# Mutating a minibinder against a bacterial HPt domain-containing protein

The target is a bacterial HPt domain-containing protein.

Target sequence: MLNWDYLNEISGGDSEFIAELLNDFLNSAPALLAQIEQAIARDDAAALTRAAHTLKGSARSIGAESLAEYALALEQLGKSGQLANAPEAWQSLSEQWTQLQRYLDAHLQRNAA

Starting binder sequence: SMEDKIKAFIREKIDETPPGSKDDPDIKAKDADFKKALVNVKAQELYDELGVDAEEYDLDELDEKIADLVAEVVDEVYSQ

The two are predicted to dock like this:
């Protein structure tokens, strides 16, 4: 789910600008998710913090506020060094990402037509 | 400097993105906000290119610095 009031405000209602922003997010987010997963697997708190922070900011920039909340949770676990809790938080983030990705793919294919 | 590197990255990403209308002040301001959102989406490339280490930097402060620099560069581009 996206905050459409936010997206329309920053774009002036220009659907082409919105589509460009959403496509750029779709292109960059998978690498950030992979970095989060790898950081958890390697017990690397600094890498987890950095990748989760970037995902949080990118999600907020497109109005994906729910995804940003899940990314914030992982960022906070990285900052506190509580990586034992990170696999469950990662599962929740990954599920939210899957739902958002499906939503965006459907929306952008319809808008691109 | 880090600021110079950040400005160069921001200018590169602005140049890669089609501009909005430059004649309407409201559209210029919204295009500036769009450019800021776009740079944040591409922030993975920025942090990798700059070699940012989360142990050395407060990431929230760095985000605010980047946002300030984005606004500065966008204002420079759109005032020309």
């Amino acid at each position: 789910m996206l905050n459409w009031d936010y997206l329309n405000e920053i774009s002036g209602g220009d659907s082409e600008f919105i589509a460009e922003l959403l496509n750029d997010f779709l292109n960059s987010a998978p690498a950030l998710l992979a970095q989060i997963e790898q950081a958890i697997a390697r017990d690397d708190a600094a890498a987890l913090t950095r990748a989760a922070h970037t995902l949080k900011g990118s999600a907020r920039s497109i109005g994906a506020e729910s995804l940003a909340e899940y990314a914030l949770a992982l960022e906070q676990l990285g900052k506190s060094g509580q990586l034992a809790n990170a696999p469950e938080a990662w599962q929740s983030l990954s599920e939210q990402w899957t739902q958002l990705q499906r939503y965006l793919d459907a929306h952008l294919q319809r808008n691109a037509a | 400097s880090m600021e110079d590197k950040i400005k160069a990255f921001i200018r590169e990403k602005i140049d890669e993105t089609p501009p909005g209308s430059k004649d309407d002040p409201d559209i210029k301001a919204k295009d500036a906000d769009f450019k800021k959102a776009l740079v944040n989406v591409k922030a993975q490339e920025l942090y990798d290119e700059l070699g940012v280490d989360a142990e050395e930097y407060d990431l929230d402060e760095l985000d605010e610095k980047i946002a300030d620099l984005v606004a500065e560069v966008v204002d420079e581009v759109y005032s020309q």

Nothing here is measured in a lab: both the structures and the effects of the mutations are computed predictions.

## Step 1: Position 44

Changing glutamine 44 to methionine, in the binder's second helix, leaves predicted binding about the same. Gln44 rests against the target's Leu32 and hydrogen-bonds to its Gln35, whereas methionine finds no lasting partner. A backbone hydrogen bond between binder Val41 and target Ser28 also disappears, so these contacts seem dispensable. The starting design remains the template, the best design so far and the base for the next mutation.

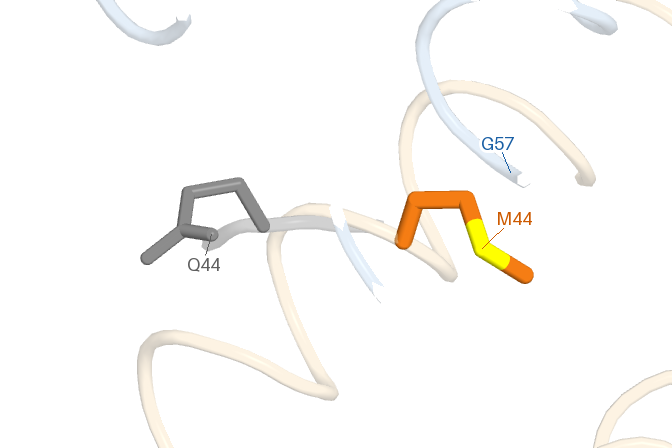
Glutamine 44 to methionine near target Gly57, with the old binder overlaid on the new pose, the old side chain gray, the new one orange and the target blue. Only one of the repeated predictions is pictured each time, with dashes for its possible hydrogen bonds; a bond that most other predictions lack is treated as absent in the text.

## Step 2: Position 37

Mutating alanine 37 to glutamate in helix 2 is predicted to weaken binding. The alanine's methyl group lies against target Leu21, and with glutamate the binder cannot be placed confidently. A longer, charged side chain probably fits badly against that nonpolar surface. The template keeps Ala37.

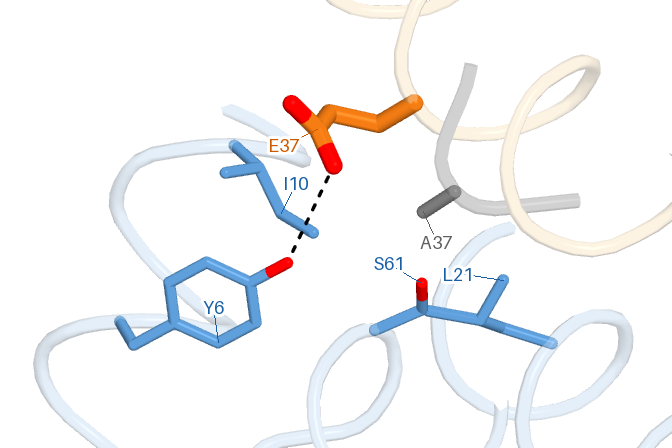
Alanine 37 to glutamate, with target Tyr6, Ile10, Leu21 and Ser61.

## Step 3: Position 41

Predicted affinity is lower after changing valine 41 to alanine, one turn further along the helix. Val41 nestles among target Leu21, Asp24 and Phe25, while the alanine variant has no reliable pose. Alanine is presumably too small to fill this largely hydrophobic site, and the valine stays.

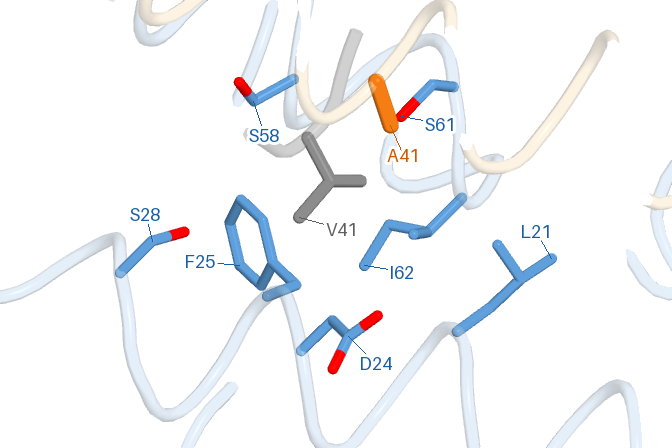
Valine 41 to alanine, among target residues including Leu21, Asp24, Phe25 and Ser28.

## Step 4: Positions 30, 44, 59 and 63

Together, lysine 30 to glycine, glutamine 44 to tyrosine, leucine 59 to phenylalanine and aspartate 63 to leucine are predicted to diminish binding sharply. On the template's helix 2, Lys30 meets target Gly12, and Gln44 meets target Leu32 and Gln35. On helix 3, Leu59 lies across target Thr49, Arg50 and His53, and Asp63 hydrogen-bonds to that histidine. The variant's placement is uncertain, and no single mutation can be blamed. All four are dropped.

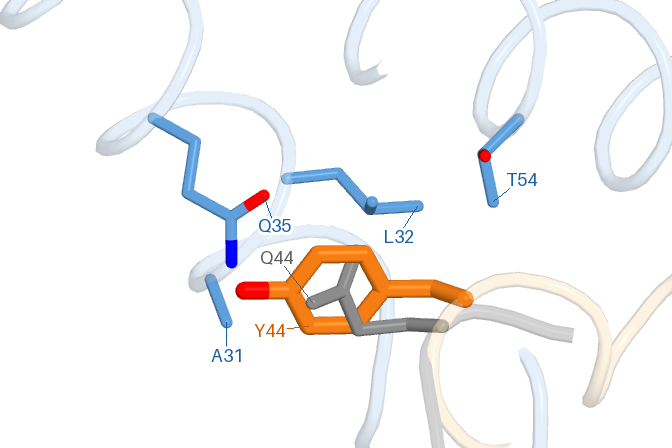
Glutamine 44 to tyrosine, with the variant overlaid on the earlier pose beside target Ala31, Leu32, Gln35 and Thr54.

## Step 5: Position 42

The mutation of lysine 42 to leucine, in helix 2, is predicted to be very harmful. Lys42 leans on target Asp24 and forms a salt bridge with it; with leucine, no dependable pose emerges. A pure hydrocarbon offers a carboxylate neither charge nor a hydrogen bond, which may contribute to the loss. Lys42 is retained.

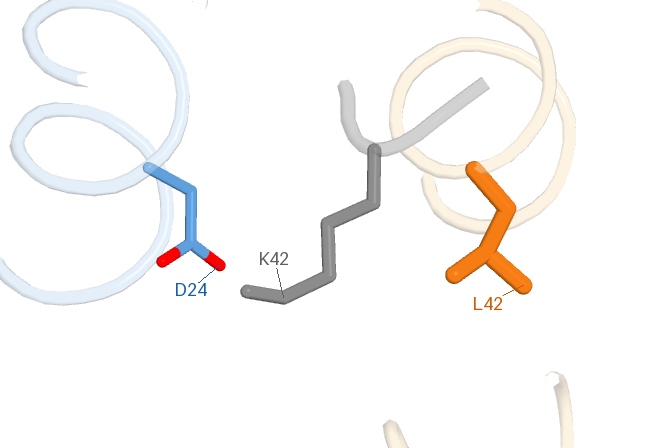
Lysine 42 to leucine, beside target Asp24.

## Step 6: Position 34

Switching phenylalanine 34 to arginine in helix 2 is predicted to boost binding. The aromatic ring sits against target Phe17 and Leu21. Arginine keeps Phe17, reaches target Ser11 and forms a salt bridge with Asp14 in a target loop. Elsewhere, binder Leu38 picks up Phe17, and binder Gln44 loses its hydrogen bond to target Gln35.

Arginine seems suited to the rim of a hydrophobic patch, where its aliphatic stem can pack while its charged tip finds an acid. This variant becomes the template.

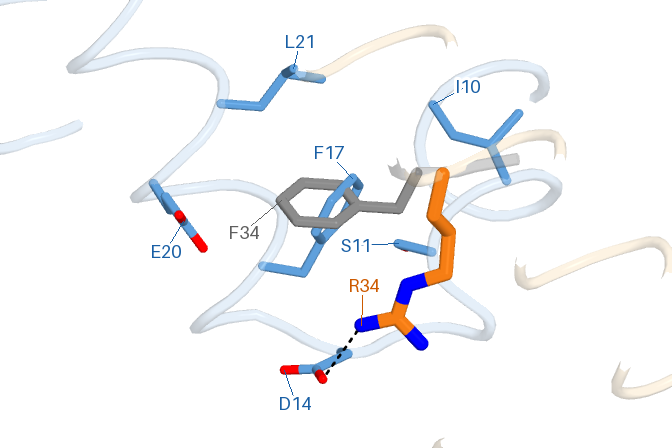
Phenylalanine 34 to arginine, with target residues including Ser11, Asp14, Phe17 and Leu21.

## Step 7: Position 60

Predicted binding is greatly reduced by changing aspartate 60 to leucine in helix 3. Asp60 sits near target Glu75, so removing its negative charge might be expected to relieve repulsion, yet the variant cannot be positioned with confidence. That contact does not explain the result. The template keeps its aspartate.

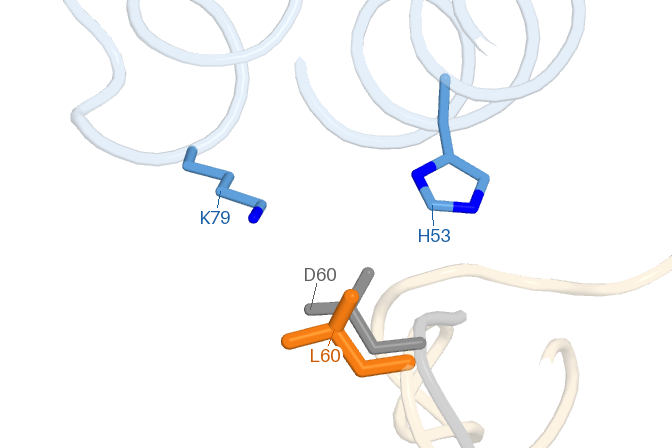
Aspartate 60 to leucine, with target His53 and Lys79.

## Step 8: Position 59

On its own, leucine 59 to phenylalanine is predicted to weaken binding severely. From helix 3, Leu59 fits against target Thr49, Arg50 and His53, while the phenylalanine variant lacks a trustworthy pose. The rigid ring is probably too bulky for this surface. It could have contributed to the loss in step 4, though that does not clear the other three mutations. Leu59 stays.

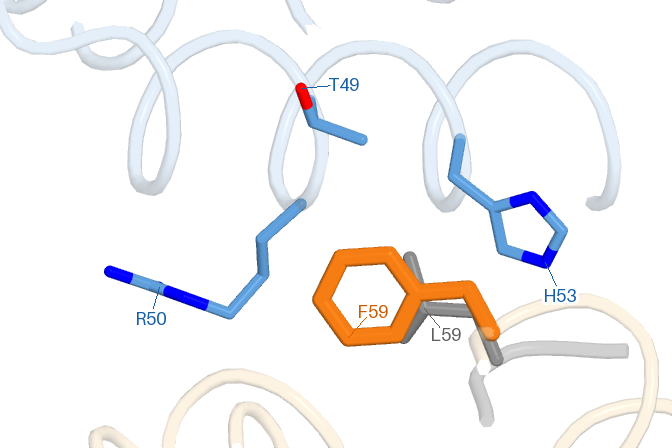
Leucine 59 to phenylalanine, with target Thr49, Arg50 and His53.

## Step 9: Position 38

Changing leucine 38 to glutamine in helix 2 is predicted to be helpful. Leucine touches target Phe17 and Leu21, whereas glutamine keeps only Phe17, and the backbone hydrogen bond between binder Asn40 and target Ser58 is lost. These losses do not account for a gain, although an amide may sit more comfortably near the target's acidic Glu20 and Asp24. Gln38 joins Arg34 in the template.

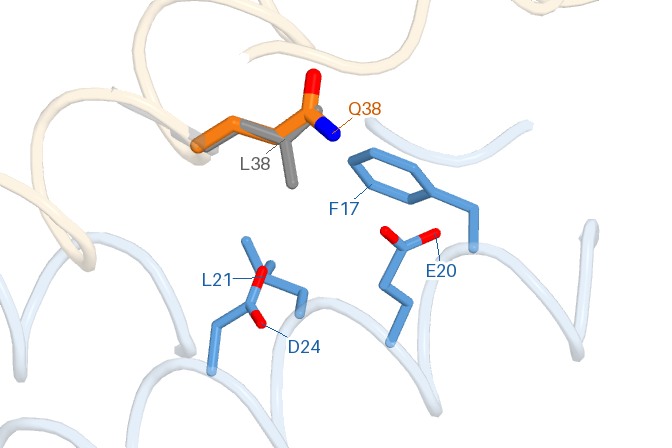
Leucine 38 to glutamine, with target Phe17, Glu20, Leu21 and Asp24.

## Step 10: Position 30

With the mutation of lysine 30 to isoleucine in helix 2, predicted affinity is higher. In the current template the lysine only grazes target Ile10, but isoleucine settles against Gly12 in the target's loop. Binder Arg34 now also packs against target Asp14, while binder Glu16 comes near the like-charged target Glu20. A compact, branched side chain may cover the exposed glycine backbone better than a flexible lysine does. Ile30 is carried forward.

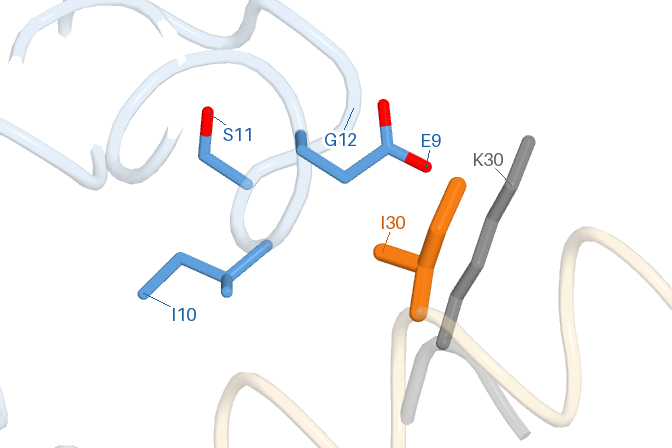
Lysine 30 to isoleucine, with target Glu9, Ile10, Ser11 and Gly12.

## Step 11: Position 43

Mutating alanine 43 to valine in helix 2 is predicted to diminish binding greatly. Ala43 just brushes target Thr54, and the valine variant has no convincing placement. So light a contact says little about the cause: there may be no room for branching, or valine's lower helix propensity may matter. The template is unchanged.

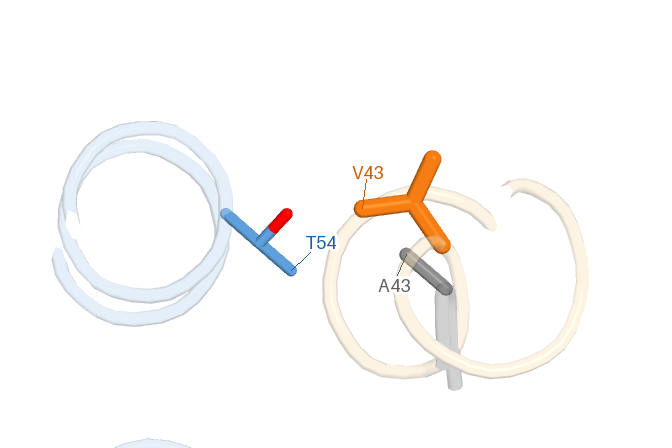
Alanine 43 to valine, beside target Thr54.

## Step 12: Position 41

Repeated on the current template, valine 41 to alanine is predicted to be very harmful. Valine's packing against target Leu21, Asp24 and Phe25 and its backbone hydrogen bond to Ser28 give way to glancing contacts with target Leu21 and Ser61. Binder Arg34 also stops packing against target Ser11, binder Asn40 loses its hydrogen bond to Ser61, and binder Asp60 approaches target Glu75. The spread of changes suggests that Val41 helps seat the whole helix, and it is kept.

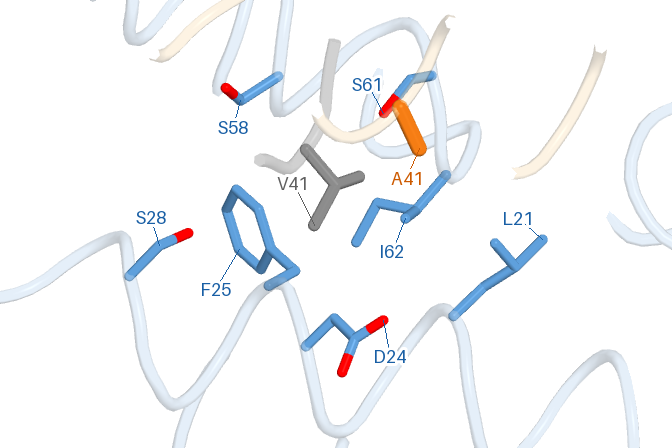
Valine 41 to alanine, with target residues including Leu21, Asp24, Phe25, Ser28 and Ser61.

## Step 13: Position 33

The change of aspartate 33 to asparagine in helix 2 is predicted to be harmless, with no clear gain. Both side chains lie against target Ile10 and have nearly the same shape, so the charge appears to matter little here. The template retains Asp33.

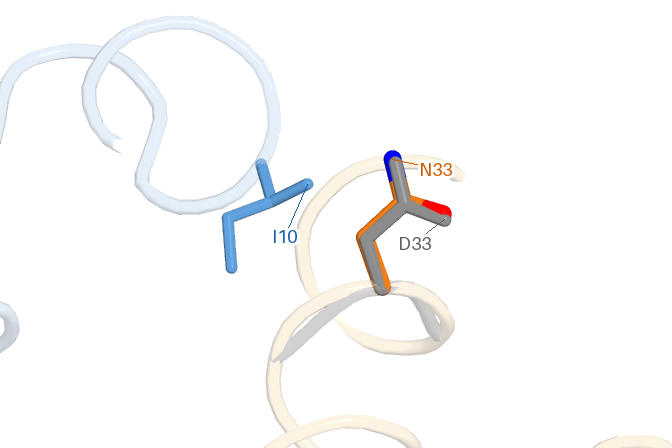
Aspartate 33 to asparagine, beside target Ile10.

## Step 14: Positions 30, 33, 34 and 42

When isoleucine 30 to threonine, aspartate 33 to arginine, arginine 34 to isoleucine and lysine 42 to arginine are combined in helix 2, predicted affinity is much lower. Thr30 only skims target Ile10 and Gly12, while Arg33 maintains the Ile10 contact. Ile34 lies against target Ile10, Ser11 and Phe17, but gives up arginine's salt bridge to Asp14 and hydrogen bond to the Ser11 backbone. Arg42 hardly reaches target Asp24, losing that salt bridge too.

Binder Leu59 also leaves target Thr49, and new bonds from binder Gln44 to target Gln35, and from binder Asp48 and Val52 to target Arg50, do not compensate. A looser hold on the target's loop is a plausible cause, but the mutations cannot be separated. None is adopted.

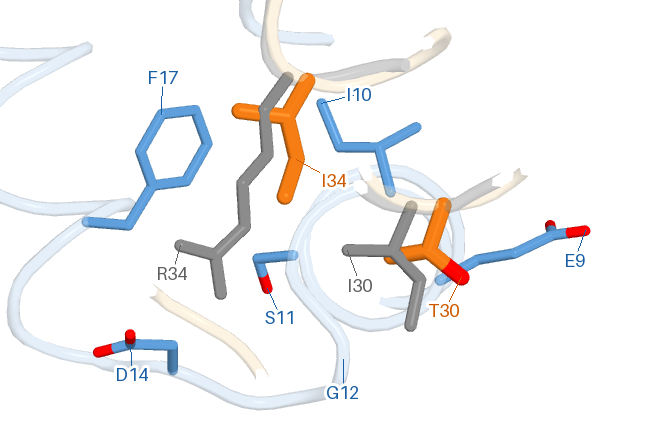
Arginine 34 to isoleucine and isoleucine 30 to threonine, with target residues including Ile10, Ser11, Gly12, Asp14 and Phe17.

## Step 15: Position 42

Changing lysine 42 to tyrosine is predicted to weaken binding greatly. Tyrosine packs against target Asp24 and hydrogen-bonds to it, replacing lysine's salt bridge. Binder Val41 loses its backbone hydrogen bond to target Ser28, binder Asn40 regains one to target Ser58, and binder Asp60 pairs with target Lys79 while nearing Glu75. A neutral partner may serve Asp24 less well in this template, but these mixed changes do not fully explain so large a drop. Lys42 stays.

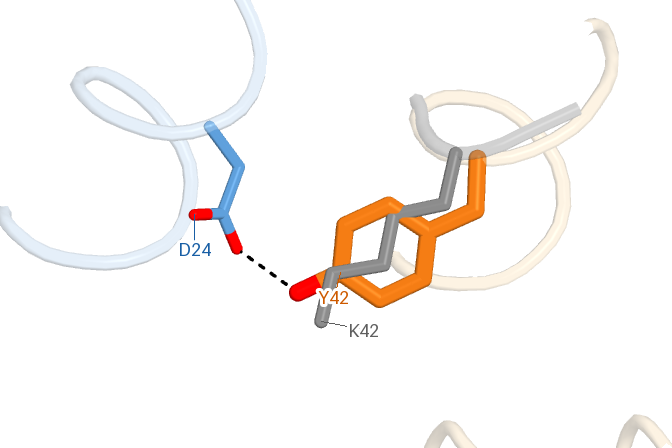
Lysine 42 to tyrosine, beside target Asp24.

## Step 16: Position 40

Predicted binding is essentially unchanged by mutating asparagine 40 to aspartate in helix 2. Asparagine hydrogen-bonds to target Ser61; aspartate rests against that serine and makes a backbone hydrogen bond with target Ser58. The salt bridge from binder Lys42 to target Asp24 disappears at no evident net cost, which suggests that its loss is not the whole story in steps 5 and 15. The template keeps Asn40.

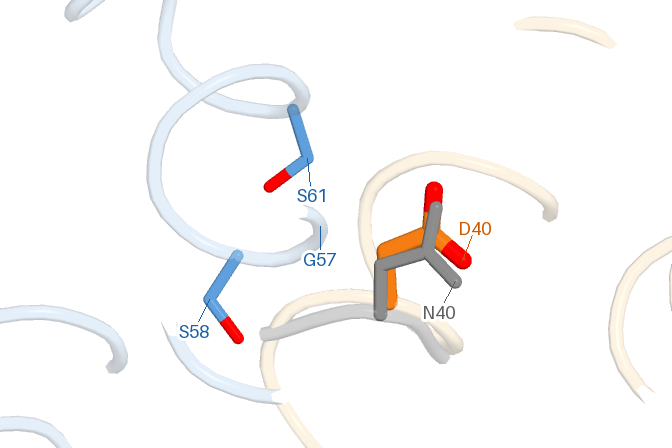
Asparagine 40 to aspartate, with target Gly57, Ser58 and Ser61.

## Step 17: Positions 33, 42, 44 and 71

Together, aspartate 33 to asparagine, lysine 42 to tyrosine, glutamine 44 to aspartate and alanine 71 to glutamate are predicted to strengthen binding. Asn33 keeps the contact with target Ile10, and Tyr42 again trades the salt bridge with target Asp24 for packing and a hydrogen bond. Position 71, in helix 3, has no stable target partner before or after.

Where Gln44 only grazes target Leu32 and Gln35, Asp44 packs against the first, hydrogen-bonds to the second, and engages target Arg50 through a salt bridge and a backbone hydrogen bond. Binder Asp48 also pairs with Arg50, and binder Tyr47 settles against Arg50 and target His53. Binder Val41 loses its bond to target Ser28, and binder Leu59 leaves target Thr49.

The network around Arg50 may explain why the combination succeeds despite a tyrosine that fares badly alone, but Asp44 is never tested separately and cannot be given the credit. All four mutations enter the template.

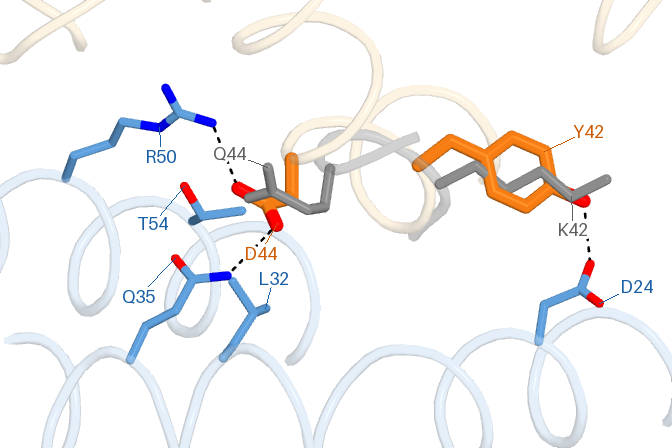
Glutamine 44 to aspartate and lysine 42 to tyrosine, with target Asp24, Leu32, Gln35, Arg50 and Thr54.

## The final design

The design from step 17 is the best overall, with much higher predicted affinity than the start and a confidently modelled interface. It carries Ile30, Asn33, Arg34, Gln38, Tyr42, Asp44 and Glu71.

Final binder sequence: SMEDKIKAFIREKIDETPPGSKDDPDIKAIDANRKKAQVNVYADELYDELGVDAEEYDLDELDEKIADLVEEVVDEVYSQ

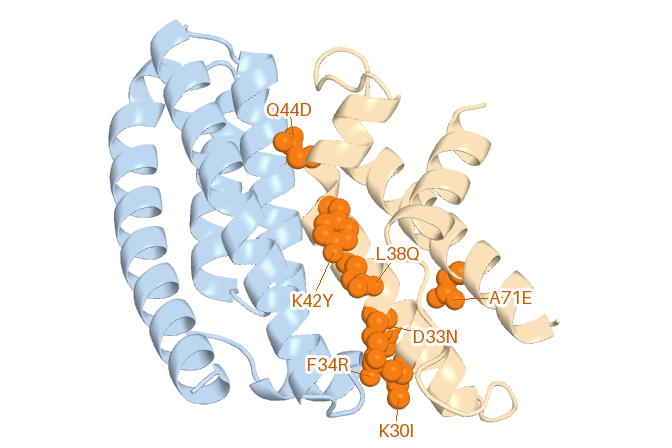
The whole final complex, with the target pale blue, the binder pale orange and the side chains that differ from the start as orange spheres.

## What this target wants from a binder

The predictions favor a closely fitted nonpolar center on binder helix 2: a small Ala37 against target Leu21, and a branched Val41 against target Leu21, Asp24 and Phe25. Toward the target's loop, they favor isoleucine at 30 over target Gly12, arginine at 34 spanning target Phe17 and Asp14, and a polar glutamine at 38. Binder positions 33 and 40 accept either aspartate or asparagine.

Further along, the best design surrounds target Arg50 with Asp44, Tyr47 and Asp48, although the support for Asp44 comes only from a combination. Opposite target Asp24, position 42 appears to prefer a hydrogen-bond donor: lysine beats both single replacements, and tyrosine is favored only alongside the other mutations of step 17.

On helix 3, the models favor keeping Leu59 against target Arg50 and His53, and keeping Asp60, which in the final complex forms salt bridges with target Lys56 and Lys79 despite the nearby Glu75. Binder Asp63 hydrogen-bonds to His53 but is never changed alone.

The predictions argue against glutamate at 37, shrinking Val41, leucine at 42 or 60, and extra bulk at 43 or 59. Overall, they favor matching the size and charge of each site over simply making the binder more hydrophobic.